# Reading an antibody interface on a Uup C-terminal domain

An arginine projects from one helix of the target, a positive charge among oily neighbours and close to a run of acidic side chains. The target is an ABC transporter Uup C-terminal domain-containing protein from Anaerolineae, possibly just one domain of it, and the binder is an antibody Fv. All structures and binding effects here come from prediction, not experiment.

Target: MADKSSDSYDKVRLYRELVLKYEEIDAEIDALIMAVSGAPDKLSSTERDRYRELARRRDELQNEMRWLEQQLMGEDDPDKTE

Starting antibody: VH: QVQLQESGPGLVAPSQSLSITCTVSGFSLTDYDVNWVRQPPGKGLEWLGMIGRDGSTNYNSALKSRLSISKDNSKSQVFLKMNSLHTDDTARYYCARERLGHYNYWGQGTTLTVSS VL: DIVLTQSPASLSASVGETVTITCRASGNIVLLLAWYQQKQGKSPQLLVYSASFLADGVPSRFSGSGSGTQYSLKINSLQPEDFGSYYCQHGLNNIFTFGGGTKLEIK

Here is the predicted structure of the unmutated complex.
């Protein structure tokens, strides 16, 4: 049976993987927007679909990361007893 | 290329208000949060506040009563207003692009001197 | 609110030496720590984010580490361009704070 330290190690590892995926999505968004000089309303129909998909994935990752942050913060709470 | 550039008045008198504009390019203000940070001469960095991609704001609690941040997404501009200036507000003012709690791009900063 | 305590406040070192700067948080910051370099007269530049990830273009002689409340920036084999000021920074839930800074000077 894994103890709390082992469970926290797994969550830290997952969190770091999510950071890398988030970076990849941001890089793709930046590339799309930079190609139209920062004006998303100038994206083609195909580029706009890709942009919306990337934004959706970014929001999903951010929600997952927020959940992990709360779990990791709670595990290190000094009010933990026993 | 991602760029941020601050412009402001340079010199203001005490008790007046500050208005600084951050103009961004290479990214959309609907994709990234922007933060304001200042640095008094010879001193460290102090966070002032932020505006989110959704328009939400938050401020340094010690300065909150004097600060207002707003933006115009279509003009790619973020605005910082600070009321009731003191000589202690003399500093270099930066805007920075933020995500996941860190700032990956900074403007060059603009110097504000508050003096009689 | 989280308070970040950087140490040392200043440090003298020679080219080729290895230095370590520390940042202690008043509470658990969950790896949400960044490091910035600021050269005289310039804007801060991101070196490390999420405690240990190097920003684009940052040389591999820089490394970040830590967890919980204790974090470090290590600079191996110092180069002339590494002298300047270093800041740690934390941000979560739209609240941000900086450490007091470390001035790294050539010996």
């Amino acid at each position: 049976m894994a103890d709390k330290s082992s469970d926290s190690y797994d969550k830290v590892r997952l969190y770091r993987e999510l950071v890398l995926k988030y970076e990849e999505i941001d890089a793709e968004i930046d590339a799309l927007i930079m190609a139209v000089s920062g004006a998303p309303d100038k994206l083609s129909s195909t580029e706009r679909d890709r942009y919306r998909e990337l934004a959706r994935r970014r929001d999903e990752l951010q929600n997952e990361m927020r959940w992990l942050e709360q779990q990791l913060m709670g595990e290190d709470d000094p009010d933990k007893t026993e | 290329q991602v760029q941020l550039q601050e412009s402001g008045p340079g010199l203001v008198a005490p008790s007046q208000s500050l208005s600084i504009t951050c103009t961004v390019s290479g990214f959309s203000l609907t994709d990234y949060d922007v933060n304001w940070v200042r640095q008094p001469p010879g001193k460290g960095l102090e966070w002032l506040g932020m505006i989110g991609r959704d328009g939400s704001t938050n401020y340094n609690s010690a300065l909150k009563s004097r600060l207002s941040i707003s933006k115009d997404n279509s003009k790619s501009q973020v605005f910082l207003k600070m009321n009731s200036l003191h000589t202690d507000d003399t500093a270099r003012y930066y805007c920075a692009r933020e995500r996941l709690g860190h700032y990956n791009y900074w403007g060059q900063g603009t110097t504000l001197t508050v003096s009689s | 609110d989280i308070v970040l305590t950087q140490s040392p406040a200043s440090l003298s070192a020679s080219v080729g030496e290895t230095v370590t700067i520390t940042c202690r948080a008043s509470g658990n910051i969950v790896l949400l720590l960044a490091w910035y370099q600021q050269k005289q007269g310039k804007s801060p530049q991101l070196l490390v984010y999420s405690a240990s990830f190097l920003a684009d273009g940052v040389p591999s002689r820089f490394s970040g580490s830590g967890s919980g409340t204790q974090y470090s920036l290590k600079i191996n084999s110092l180069q002339p361009e590494d002298f300047g000021s270093y800041y740690c920074q934390h941000g979560l839930n739209n609240i941000f704070t900086f450490g007091g800074g470390t001035k790294l000077e050539i010996k």

Numbering is sequential along each chain. Antibody residues are marked heavy or light, and each round modifies the parent sequence, the best design so far.

## Round 1: heavy F27N, R53K, R97N; light F53R

Heavy Phe27 grazes the target, heavy Arg53 and Arg97 pair with target Asp59 and Asp30, and light Phe53 lies against target Arg16, Val19 and Leu20. What happens when all four change?

The set is predicted to be deleterious, with no reliable pose. Losing a salt bridge and placing a positive charge beside target Arg16 may both contribute.

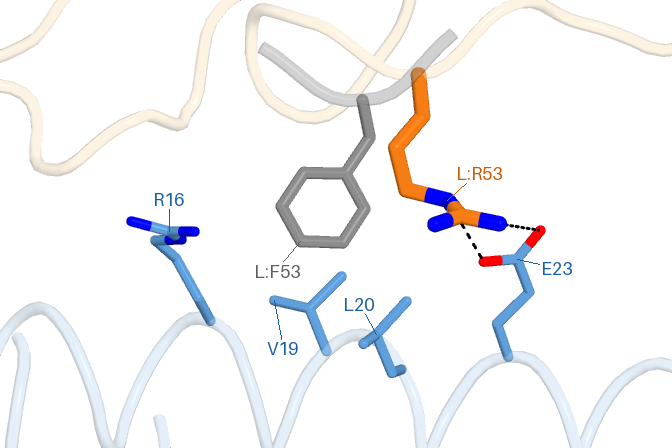
Light F53R near target Arg16, Val19, Leu20 and Glu23, with the old side chain gray, the new orange and the target blue. Only one of the repeated predictions is pictured each time, with dashes for its possible hydrogen bonds; the description keeps to bonds found in a majority of the models.

## Round 2: heavy S28G, R99M, L100G; light L32F

Heavy Ser28 touches target Pro40, heavy Arg99 bridges to target Glu23 and Asp26, heavy Leu100 contacts target Tyr22 and Met65, and light Leu32 meets target Tyr15 and Glu69. How do two glycines, methionine and phenylalanine compare?

The modelled interaction gets much weaker and its geometry uncertain. The heavy CDR-H3 loop loses both charge and bulk, a plausible cause.

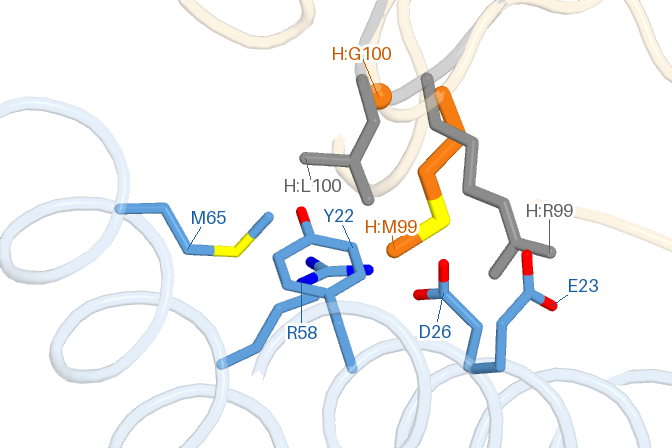
Heavy R99M and L100G, overlaid on the parent pose, near target Tyr22, Glu23, Asp26 and Met65.

## Round 3: heavy F27Y, D31N, R99Y; light S52A

Heavy Asp31 bonds to target Tyr51 and Arg58, and light Ser52 hydrogen-bonds to target Arg16. What if they change alongside peripheral heavy Phe27 and acid-binding heavy Arg99?

This is predicted to be strongly deleterious, leaving no dependable pose. Several polar partnerships are disturbed together, so none can be singled out.

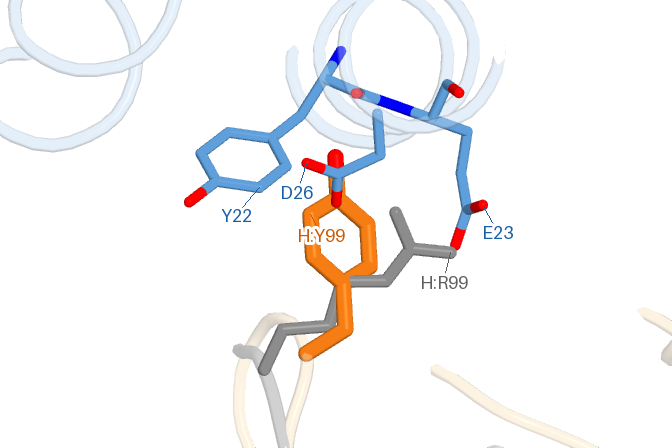
Heavy R99Y, overlaid on the parent pose, near target Tyr22, Glu23 and Asp26.

## Round 4: heavy R99E; light F53W

Heavy Arg99 faces target Glu23 and Asp26, while light Phe53 covers target Val19 and Leu20. What do a reversed charge and a larger ring do?

The modelled interaction weakens sharply, and the antibody cannot be placed confidently. Glutamate probably repels the target's acids, obscuring any effect of tryptophan.

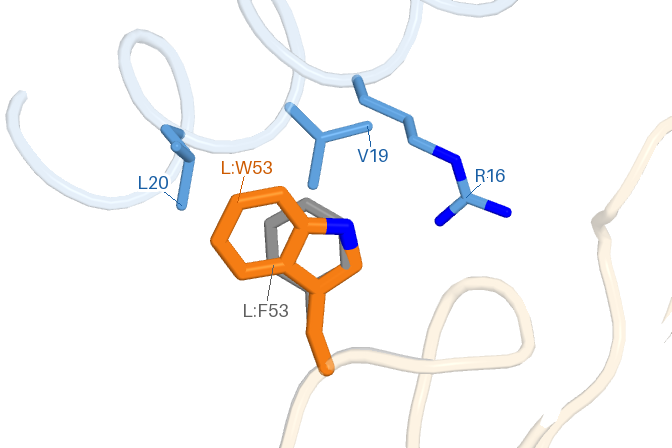
Light F53W, overlaid on the parent pose, near target Arg16, Val19 and Leu20.

## Round 5: heavy S28Q

Heavy Ser28, in CDR-H1, rests on target Pro40. Does a longer polar side chain matter here?

The substitution is predicted to be neutral and is not kept. Glutamine retains that contact, reaches target Ile33 and hydrogen-bonds to the backbone of target Gly38. Extra contacts at this edge apparently add little.

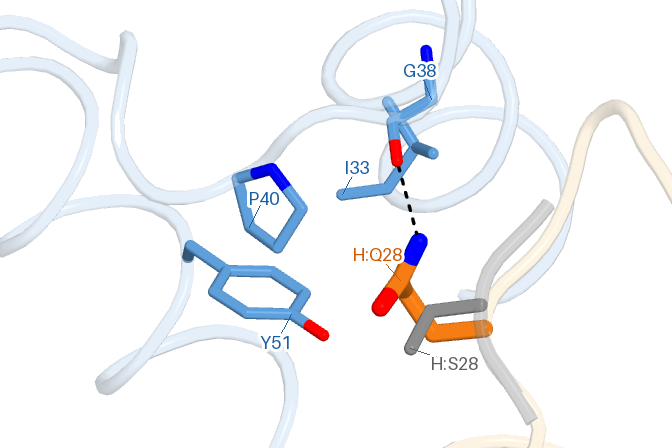
Heavy S28Q near target Ile33, Gly38, Pro40 and Tyr51.

## Round 6: heavy Y32N, L100G

Heavy Tyr32 lies against target Asp26 and hydrogen-bonds to target Asp30, and heavy Leu100 contacts target Tyr22 and Met65. What comes of shrinking both?

A much weaker modelled interaction results, without a trustworthy pose. Lost packing is a likely reason, since glycine has no side chain to offer.

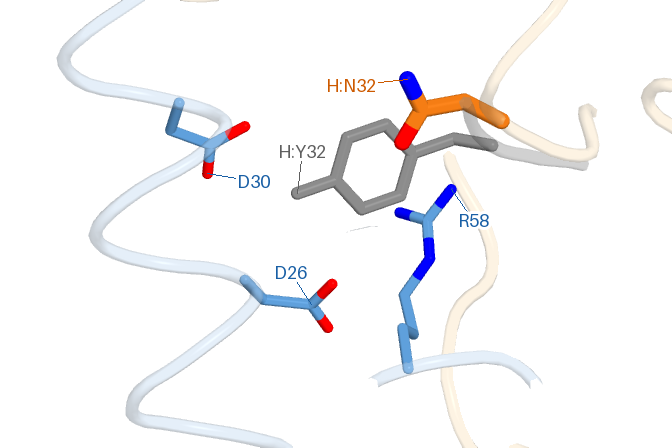
Heavy Y32N, overlaid on the parent pose, near target Asp26, Asp30 and Arg58.

## Round 7: heavy R99H

Heavy Arg99 leans on target Tyr22 while pairing with target Glu23 and Asp26. How does histidine serve there?

It is predicted to be deleterious, and the pose becomes uncertain. This lone substitution suggests that a shorter, mostly uncharged side chain cannot satisfy both acids.

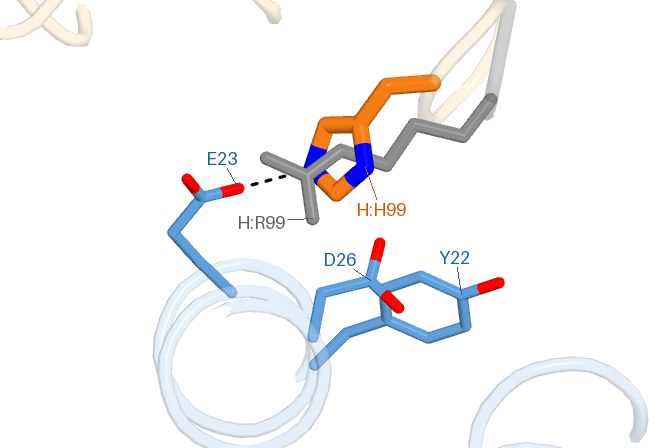
Heavy R99H near target Tyr22, Glu23 and Asp26.

## Round 8: heavy G26E, R99N; light N28D, S52N

Heavy Gly26 skims target Asp30, heavy Arg99 binds the neighbouring acids, light Asn28 hydrogen-bonds to target Leu72 and Asp76, and light Ser52 to target Arg16. What follows from this more negative surface?

The modelled interaction gets far weaker, with no convincing placement. Removing arginine while adding acids near target aspartates probably creates repulsion.

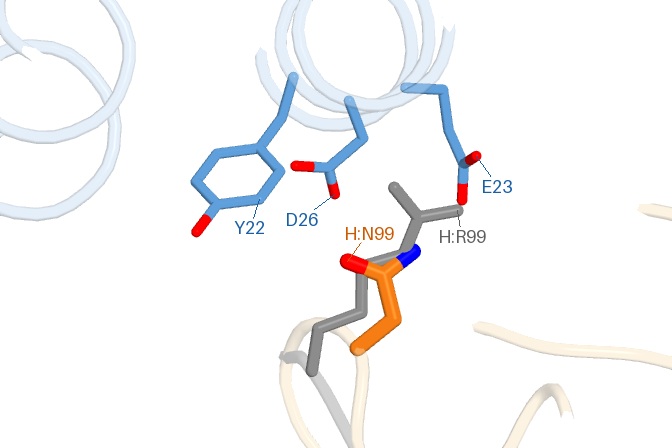
Heavy R99N, overlaid on the parent pose, near target Tyr22, Glu23 and Asp26.

## Round 9: heavy R99Q, L100F; light N28L, V30K

Heavy Arg99 and Leu100 flank target Tyr22, light Asn28 bonds to target Asp76, and light Val30 touches target Leu72 and Met73. How does reshuffling polar and oily groups fare?

It is predicted to be highly deleterious, and no firm pose emerges. The missing arginine could explain this, though lysine may also suit the oily patch poorly.

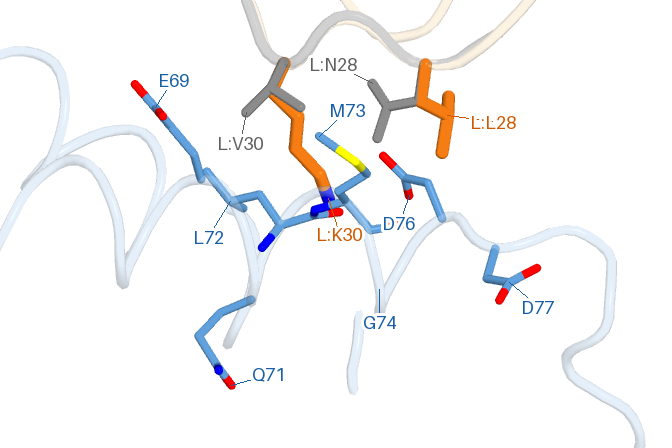
Light V30K and N28L, overlaid on the parent pose, near target Leu72, Met73 and Asp76.

## Round 10: heavy L100H; light V30I

Heavy Leu100 sits against target Tyr22 and Met65, and light Val30 against target Leu72 and Met73. What do a polar ring and one extra carbon bring?

The pair is predicted to be beneficial and enters the parent sequence. Histidine keeps the Met65 contact and hydrogen-bonds to target Tyr15, while isoleucine keeps both of valine's partners. Either the new bond or fuller packing could be responsible.

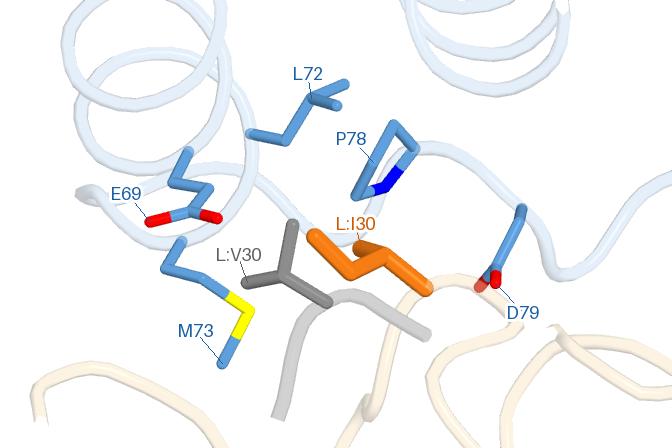
Light V30I near target Glu69, Leu72 and Met73.

## Round 11: heavy R99Y

Heavy Arg99 now bridges to target Glu23, Asp26 and Asp30. What does tyrosine alone do in its place?

The modelled interaction becomes much weaker and the pose unreliable. An uncharged ring presumably cannot replace those salt bridges.

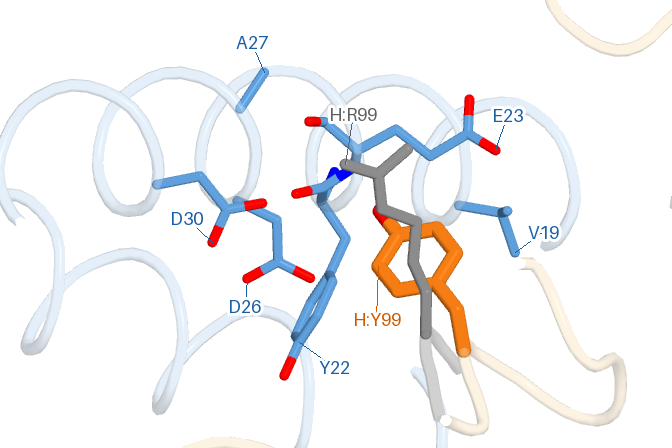
Heavy R99Y near target Tyr22, Glu23, Asp26 and Asp30.

## Round 12: light Y49W, S52T

Light Tyr49, a framework residue, touches target Val19, and light Ser52 bonds to target Arg16. What does extra bulk at both do?

The prediction is strongly deleterious, with no settled pose. A broader ring or a branched side chain may fit this helix badly, but the two are not separated.

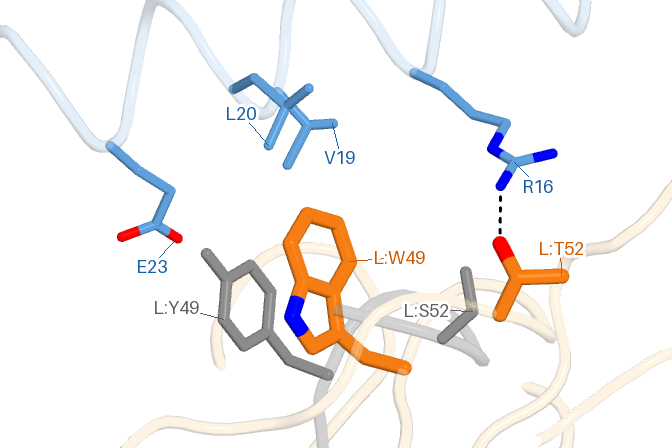
Light Y49W and S52T near target Arg16, Val19, Leu20 and Glu23.

## Round 13: light L32I

Light Leu32, in CDR-L1, rests against target Tyr15. Does moving its branch point matter?

The modelled interaction gets stronger, and isoleucine is carried forward. It touches the same tyrosine, while heavy Tyr32 gains packing against target Asp30. A subtle improvement in fit is possible, but the contacts do not settle why.

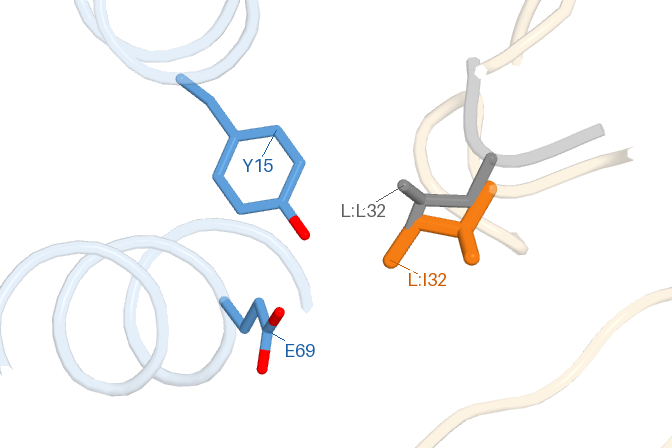
Light L32I near target Tyr15 and Glu69.

## Round 14: heavy Y32H; light Y49R, S52D, N94Y

Heavy Tyr32 contacts target Asp26 and Asp30, light Tyr49 meets target Val19 and Glu23, light Ser52 bonds to target Arg16, and light Asn94 has no steady partner. What do two new charges and two new rings do?

Together they are predicted to be beneficial, and all join the parent sequence. Light Arg49 forms a salt bridge with target Glu23, and light Asp52 with target Arg16. Light Tyr94 hydrogen-bonds to target Arg66, heavy His32 keeps the Asp30 bond, and heavy Arg97 gains a bridge to target Asp26. Matching charges probably helps, though no substitution earns individual credit.

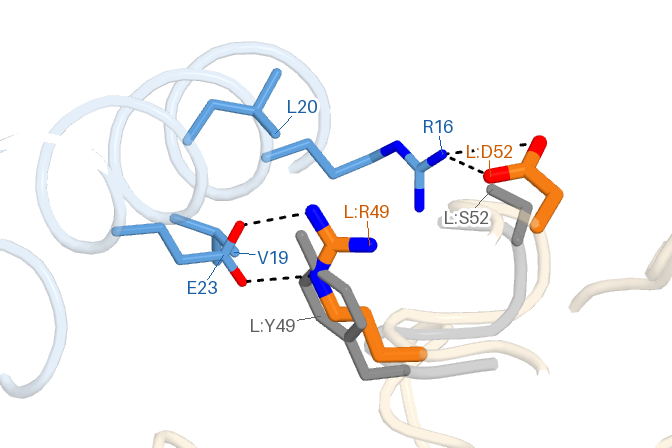
Light Y49R and S52D near target Arg16, Val19, Leu20 and Glu23.

## Round 15: light L31W, D52E

Light Leu31 lies against target Arg16, with which light Asp52 pairs. What happens when both grow?

The modelled interaction gets far weaker, so the parent sequence stands. Both contacts survive, but heavy Arg97 loses its bridge to target Asp26, and heavy Arg99 loses packing on target Tyr22 and Glu23. Despite new contacts elsewhere, the added bulk may shift the antibody unfavorably.

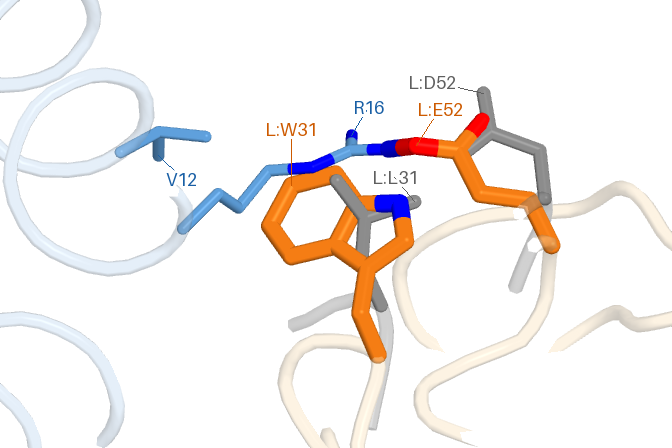
Light L31W and D52E near target Val12 and Arg16.

## What this target wants

The best design comes from round 14 and is predicted to bind far better than the start, with a confident interface. It carries heavy Y32H and L100H, and light V30I, L32I, Y49R, S52D and N94Y.

Final antibody: VH: QVQLQESGPGLVAPSQSLSITCTVSGFSLTDHDVNWVRQPPGKGLEWLGMIGRDGSTNYNSALKSRLSISKDNSKSQVFLKMNSLHTDDTARYYCARERHGHYNYWGQGTTLTVSS VL: DIVLTQSPASLSASVGETVTITCRASGNIILILAWYQQKQGKSPQLLVRSADFLADGVPSRFSGSGSGTQYSLKINSLQPEDFGSYYCQHGLNYIFTFGGGTKLEIK

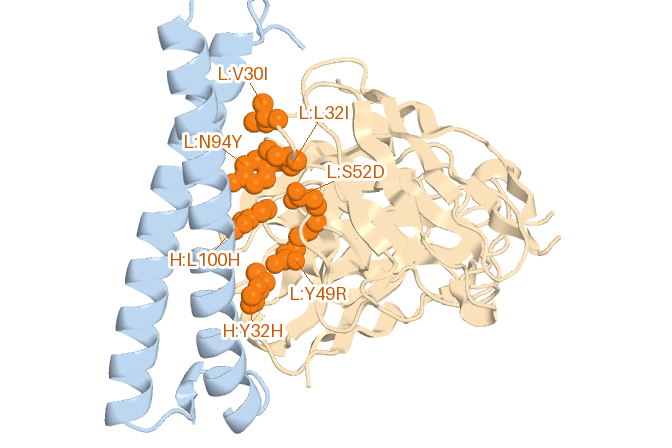
The final complex, with the target pale blue, the antibody pale orange and substituted side chains as orange spheres.

The predictions favor positive charge facing target Glu23, Asp26 and Asp30, supplied by heavy Arg97, light Arg49 and especially heavy Arg99, which no variant replaces without a predicted loss. Short acids at light 52 and heavy 31 complement target Arg16 and Arg58, while heavy Arg53 pairs with target Asp59.

Packing completes the modelled interface: light Ile32 on target Tyr15, light Ile30 on target Leu72 and Met73, light Phe53 on target Arg16 and Leu20, and heavy His100 on target Tyr22 and Met65. The predictions argue against removing the charge at heavy 99. More tentatively, because these changes are only tested in combination, they disfavor glycine at heavy 100, new acids near the target's own, and tryptophan along the helix bearing target Arg16.